Designing a minibinder against ribosomal protein bS18

The target is the bacterial small ribosomal subunit protein bS18.

Target sequence: MKKQRTNRSRRHSTPESRRRVDINAEAIDFRNTDLLRKFTTESGRILPRRITGMPAKLHRKLTQEIKRARNLLLLK

Starting binder: GPMKPENLTPKNRIFYRNYRREYLIIRRRAAREGLSAEELDDALSDAAWDAAEAAGTDDAYDIQDLVDRELQ

Predicted starting complex, target first:
């Protein structure tokens, strides 16, 4: 999947950090809305796991905290 | 309360039907290939989020939990 046979050095300019998210589970909290917003689209939808690079367990917590923040009107 | 099949929105019903089939396929493959519990969880999560993205919903884990309750 990631092996490009014809790719020049010109990939997306996206930082490598987006592919491997080094996020402490403790930081994923409904009060930390600045962090939570980094894992939503412009429309507010939660980014899927294949985009965030998180293990399913961590991504499940992220989803729970985003939904909690929405319910408390801390996120749109 | 927990999500039930009869109370699903139309989007989530389509998602639920498609994911339920993928769940069974993935579980059979996991048994055949000897996937760890973590590898299985990641695979099921990916299938759920693919279905949720196609349906335009953030309910992937809610539907995954529903299917787990029904089929385990």
């Amino acid at each position: 999947m990631k092996k490009q046979r014809t790719n020049r050095s010109r990939r997306h300019s996206t930082p490598e950090s987006r592919r491997r998210v080094d996020i402490n589970a403790e930081a994923i909290d409904f009060r930390n809305t600045d962090l939570l917003r980094k894992f939503t689209t412009e429309s507010g939808r939660i980014l899927p796991r294949r985009i965030t690079g998180m293990p399913a367990k961590l991504h499940r917590k992220l989803t729970q905290e985003i939904k909690r923040a929405r319910n408390l009107l801390l996120l749109k | 309360g927990p999500m039930k099949p009869e109370n699903l929105t139309p989007k989530n019903r389509i998602f639920y039907r498609n994911y339920r089939r993928e769940y069974l396929i993935i579980r059979r493959r996991a048994a055949r290939e000897g996937l760890s519990a973590e590898e299985l969880d990641d695979a099921l999560s990916d299938a759920a989020w693919d279905a949720a993205e196609a349906a335009g919903t953030d309910d992937a884990y809610d539907i995954q939990d529903l299917v787990d309750r029904e089929l385990q």

All structures and binding effects described here are computed predictions rather than laboratory measurements.

Does predicted binding go down after D46N+E53Q?

Result: Yes, it goes down. In the starting design, our first parent, Asp46 and Glu53 on the binder's second helix form salt bridges with target Arg49 and Arg50, respectively. The variant has no reliable pose. Amides keep the shape of these acids but lack their charge, so charge probably matters at one or both sites.

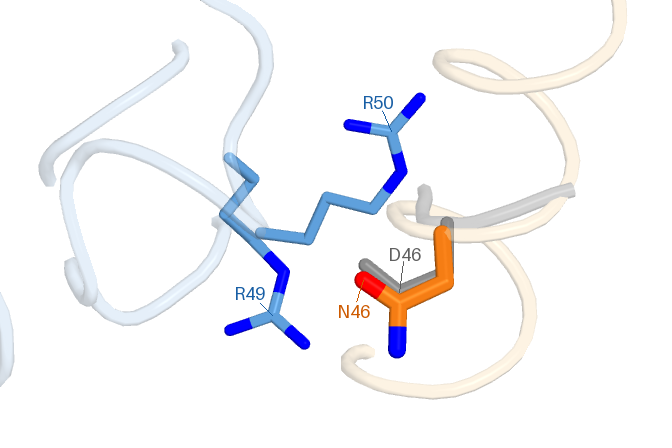
D46N is overlaid on the parent's pose near target Arg49 and Arg50, with the old side chain gray, the new one orange and target residues blue. The close-ups each come from a single predicted structure, whose polar contacts are dashed; the text follows the consensus of the predictions, so the two can differ.

Would D42N+A54E be predicted to bind less well than the parent?

Result: No, better, and it becomes the parent. Both substitutions lie in the second helix. Asn42, like the aspartate before it, rests against target Arg49 and hydrogen-bonds to the backbone of target Ala56. Position 54 makes no lasting contact either way, so the contacts leave the gain unexplained.

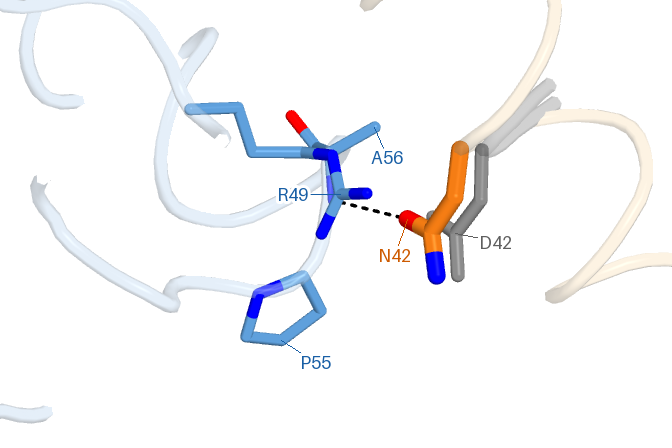
D42N is shown beside target Arg49, Pro55 and Ala56.

Is D50L+D65E expected to enhance or reduce affinity?

Result: Neither, so the parent stays. Leu50, in the second helix, only grazes target Arg50, where aspartate formed a salt bridge. In the third helix, Glu65 gives up the bridge to target Arg60, but binder Asp41 and Gln64 engage that arginine instead, perhaps compensating.

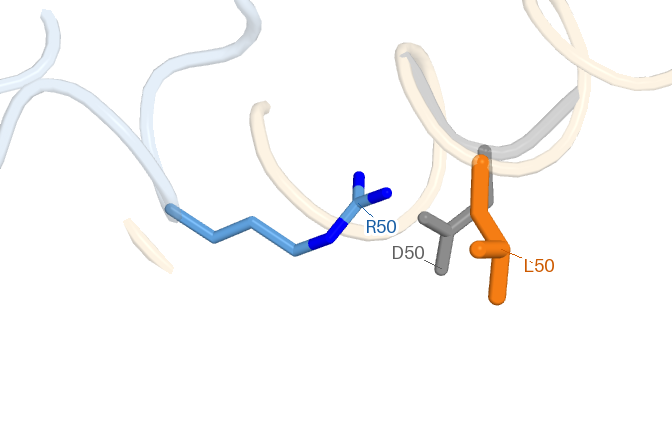
D50L is shown beside target Arg50.

How does N42S+D58I affect the modelled bound state?

Result: It is greatly destabilised, and no dependable pose emerges. The parent's Asp58, in the loop before the third helix, bridges target Arg45 and Arg70 and touches Ile46. Isoleucine cannot pair with those charges, a plausible cause, although the shorter Ser42 may also lose asparagine's contacts.

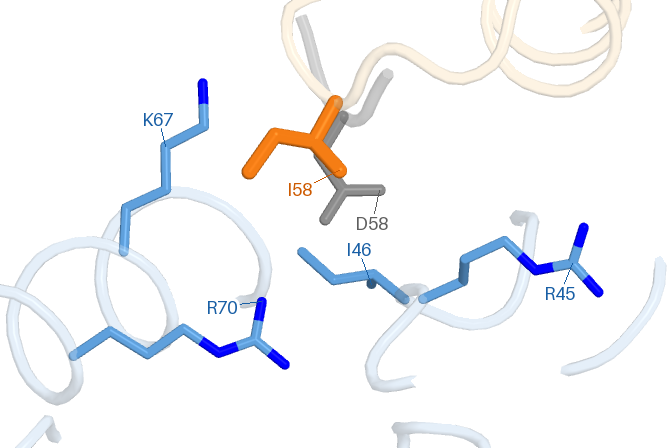
D58I is shown with target Arg45, Ile46, Lys67 and Arg70.

What is the expected effect of D41L+D46K on binding?

Result: Binding is expected to diminish sharply. Asp41, in the second helix, lay against target Ala56, and Asp46 paired with target Arg49. No credible pose remains. Lysine would put a positive charge beside target Arg49 and Arg50, suggesting repulsion, though Leu41 may contribute.

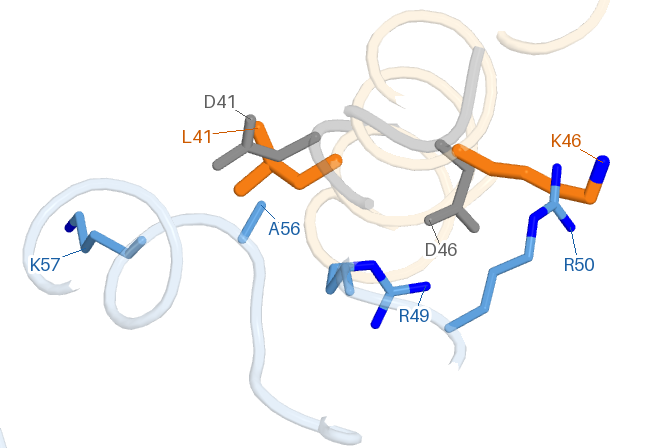
D46K and D41L are overlaid on the parent's pose near target Arg49, Arg50, Ala56 and Lys57.

Does F15L+D65E lower predicted binding?

Result: No, it raises it greatly, and this variant becomes the parent. Position 15, in the first helix, has no lasting target contact before or after. Glu65 again leaves target Arg60 to binder Asp41 and Gln64. Since D65E brought no gain alongside D50L, either Leu15 helps indirectly or Leu50 masked a benefit.

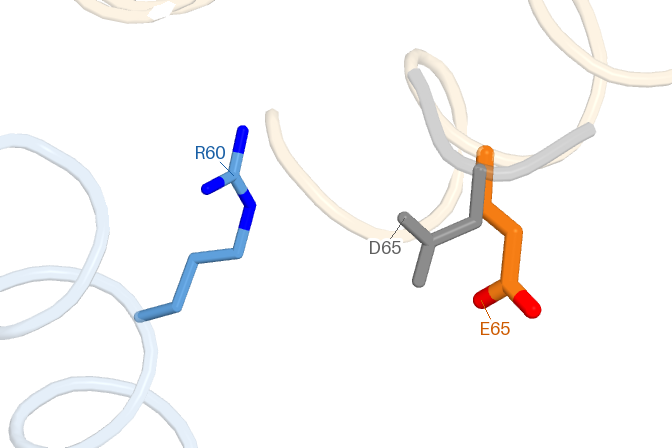
D65E is shown beside target Arg60.

Would N42Q+D50E be expected to bind less well than the parent?

Result: Yes, less well. Gln42 still touches target Arg49 but loses the hydrogen bond to the Ala56 backbone, perhaps because it is too long. Glu50 merely brushes target Arg50, which binder Glu53 now bridges. Binder Asp41, Asp46 and Asp58 each lose a contact too.

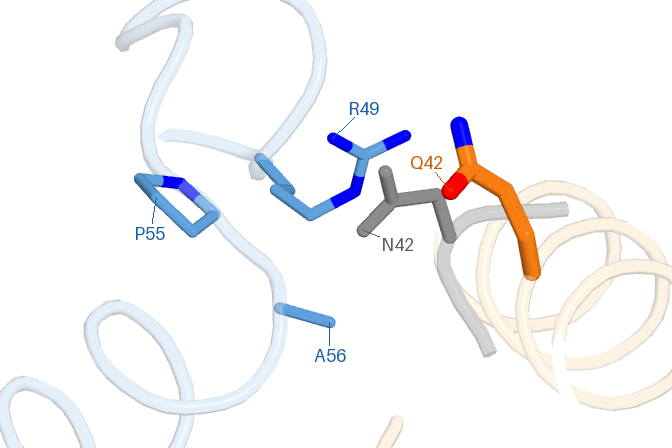
N42Q is shown beside target Arg49, Pro55 and Ala56.

Should K4T+D50E enhance or reduce predicted affinity?

Result: Neither, and the parent is kept. Position 4, in the binder's opening loop, holds no target contact with either residue. Glu50 lets go of target Arg50, and binder Glu53 again takes over. This apparent tolerance of D50E points to Gln42 as the likelier problem in the previous trial.

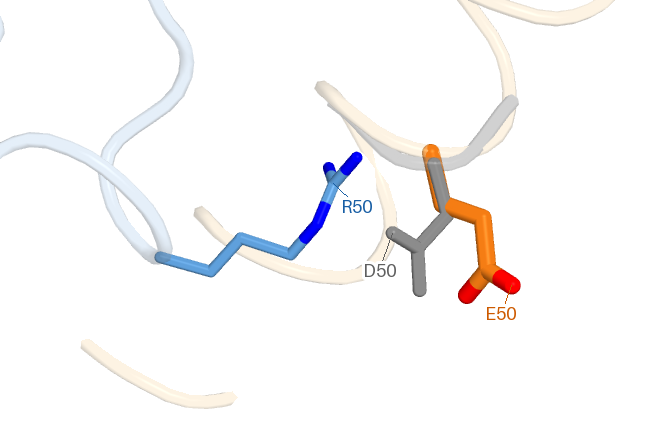
D50E is shown beside target Arg50.

What does D41E+D62V do to the computed bound state?

Result: It destabilises it. Glu41 preserves aspartate's contact with target Ala56 and its bridge to Arg60. Val62, in the third helix, loses the salt bridge to target Lys67, and binder Asp58 loses its hydrogen bond to the target's Ile46 backbone. The missing charge at 62 is the more likely cause.

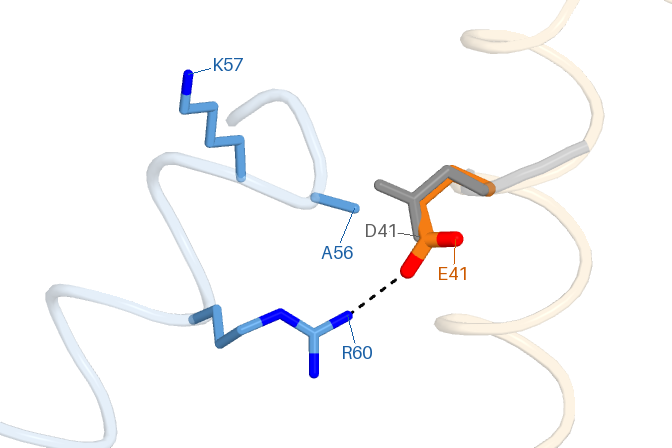
D41E is shown with target Ala56, Lys57 and Arg60.

In short, what effect is D46H+W49M expected to have?

Result: Much weaker predicted binding, with no trustworthy pose. The parent's Trp49, in the second helix, lays its broad ring against target Ile46, Pro48 and His59, a surface the slimmer methionine may cover poorly. Histidine also removes the acid that bridged target Arg49. Either loss could be responsible.

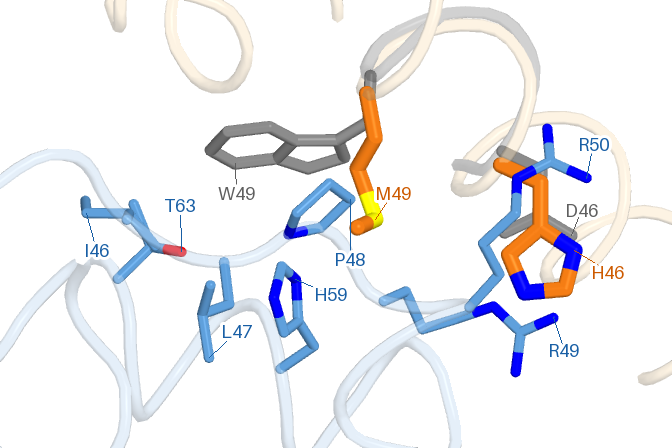
W49M and D46H are overlaid on the parent's pose near target Ile46, Pro48, Arg49, Arg50 and His59.

Does predicted binding fall with D50E+G56Y?

Result: No, it stays about level, and the parent stands. Target Arg50 again passes from position 50 to binder Glu53, which also touches target Pro48. In the binder's loop, Tyr56 only skims target Arg45, as glycine did, so its ring appears to add little. Neighbouring Thr57 gains a backbone hydrogen bond to that arginine.

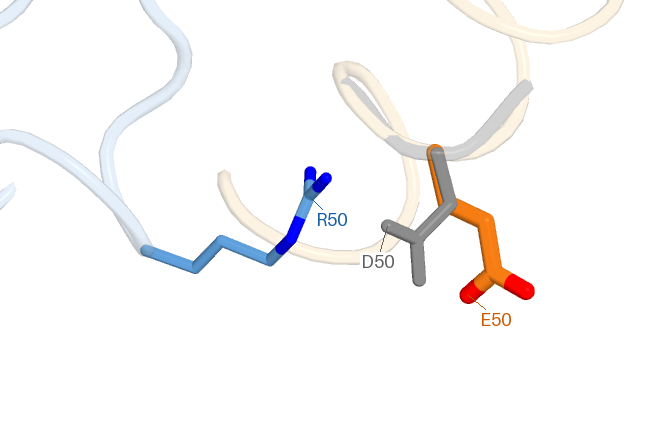
D50E is shown next to target Arg50.

Would N42D+D62S be predicted to bind less well than the parent?

Result: Yes, less well. Asp42 keeps asparagine's contacts and adds a salt bridge to target Arg49, while Ser62 scarcely reaches target Lys67. Both a nonpolar and a polar replacement of Asp62 have now accompanied a decline, suggesting its charge matters, though neither was tested alone.

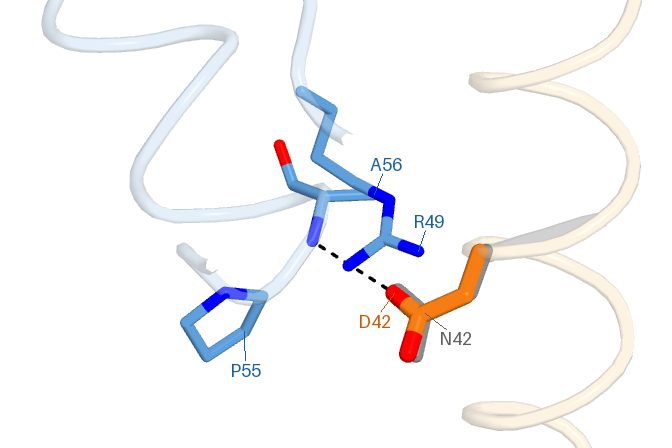
N42D is shown beside target Arg49, Pro55 and Ala56.

Is D41R+N42S expected to enhance or reduce affinity?

Result: It is expected to reduce it greatly, and the pose becomes uncertain. Arg41 replaces an acid that bridged target Arg60 with a charge likely to repel it. Ser42 may fall short of the target's Ala56 backbone. Serine also featured in an earlier large loss, so the arginine cannot take all the blame with any certainty.

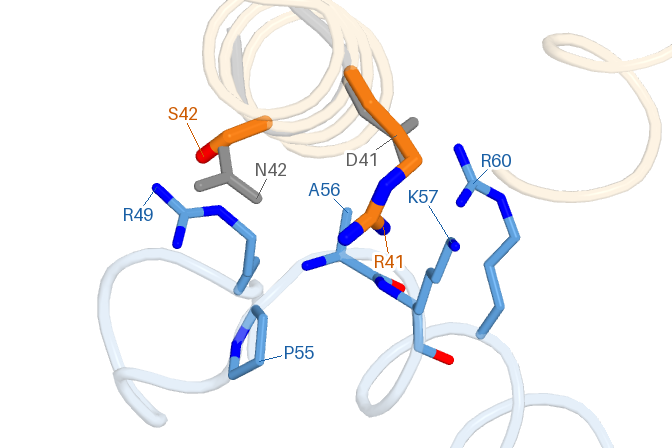
D41R and N42S are overlaid on the parent's pose near target Arg49, Ala56, Lys57 and Arg60.

How does the modelled bound state respond to D46P+D50N?

Result: It is strongly destabilised, with no convincing pose. The acids that bridged target Arg49 and Arg50 are both gone, and proline may distort the second helix. Other replacements of Asp50 were tolerated, making position 46 the stronger suspect.

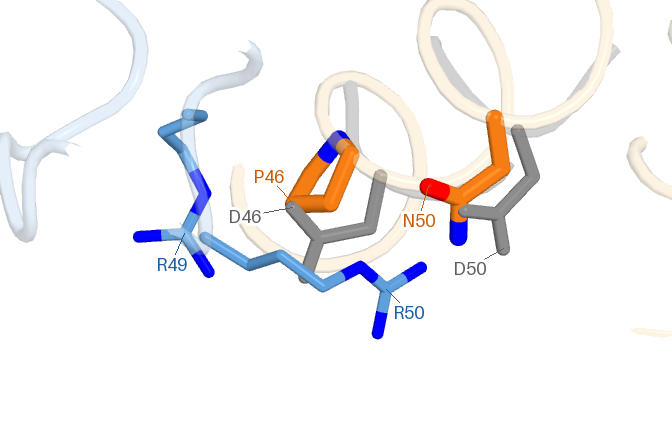
D46P and D50N are overlaid on the parent's pose near target Arg49 and Arg50.

What should D41L+D58T do to binding?

Result: It is expected to diminish it. Leu41 trades target Ala56 and Arg60 for a contact with Lys57. Thr58 keeps the backbone hydrogen bond to target Lys67 but loses the contacts with Arg45, Ile46 and Arg70. Two salt bridges disappear, which probably explains the decline.

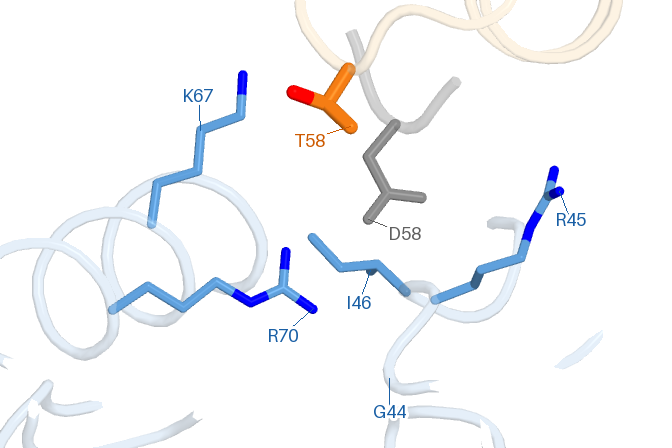
D58T is shown with target Arg45, Ile46, Lys67 and Arg70.

Does predicted binding drop after E65D+D68E?

Result: No, it rises, and the variant becomes the parent. Asp65 regains its bridge to target Arg60, displacing binder Asp41 and Gln64 from that role. Position 68, also in the third helix, has no lasting contact either way. The restored bridge may help, but the two substitutions cannot be separated.

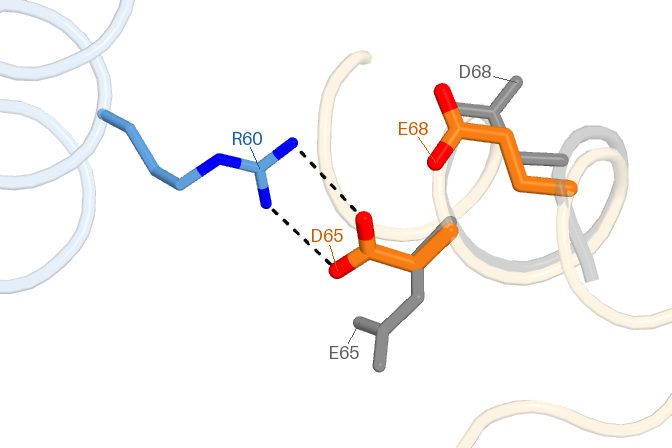
E65D and D68E are shown with target Arg60.

Would S45Q+T57D be expected to bind less well than the parent?

Result: Yes, far less well. In the second helix, Ser45 lightly touched target Arg49, Ala56 and His59, whereas Gln45 presses against Ala56 and hydrogen-bonds to its backbone. In the loop, Asp57 loses threonine's backbone hydrogen bond to target Arg45, and binder Asp46 loses contact with target Arg50. Crowding or a shifted loop might outweigh the new bond.

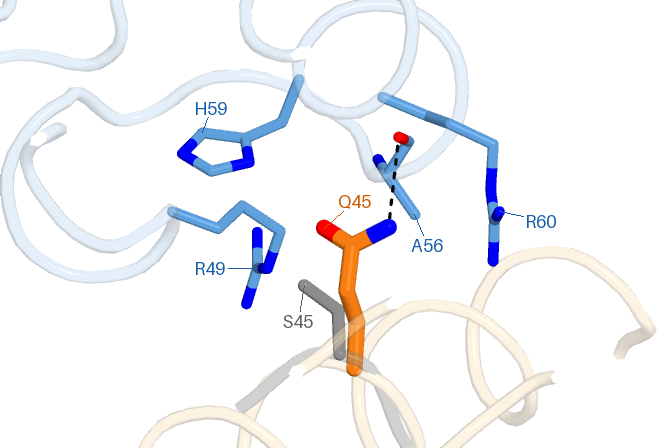
S45Q is shown with target Arg49, Ala56, His59 and Arg60.

The best design carries F15L+D42N+A54E+D68E relative to the start. It is predicted to bind far better, with a confidently modelled interface, although three of these substitutions make no lasting target contact.

Final binder: GPMKPENLTPKNRILYRNYRREYLIIRRRAAREGLSAEELDNALSDAAWDAAEEAGTDDAYDIQDLVERELQ

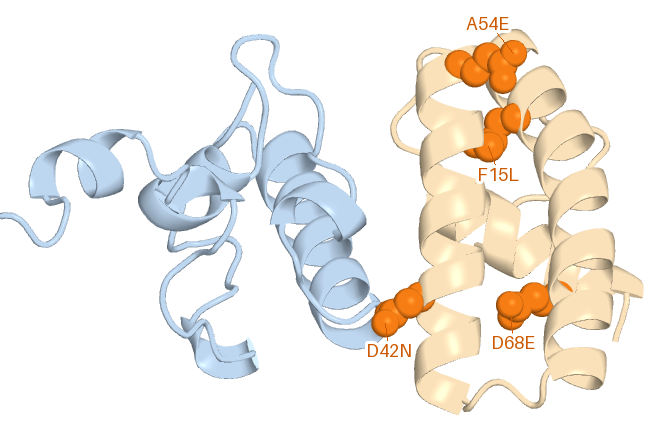
The final complex is shown with the target pale blue, the binder pale orange and the side chains that differ from the start as orange spheres.

The predictions favor an acidic binder face against this positively charged target. Keep Asp46 for target Arg49, Asp58 for Arg45 and Arg70, and Asp62 for Lys67. Asp65 pairs with target Arg60 in the best design, while position 50 is more forgiving, perhaps because Glu53 can cover target Arg50.

Among those charges, the favored design places the large aromatic Trp49 on target Ile46, Pro48 and His59, and compact Asn42 against the Ala56 backbone. Binder Tyr61 contacts target His59, Arg60 and Thr63, and Asp59 bridges Lys67, though neither was varied.

Because substitutions came in pairs, the cautions are inferences: avoid positive charges at binder positions 41 and 46, uncharged residues at 46, 58 and 62, serine or glutamine at 42, and combining a larger residue at 45 with an acid at 57.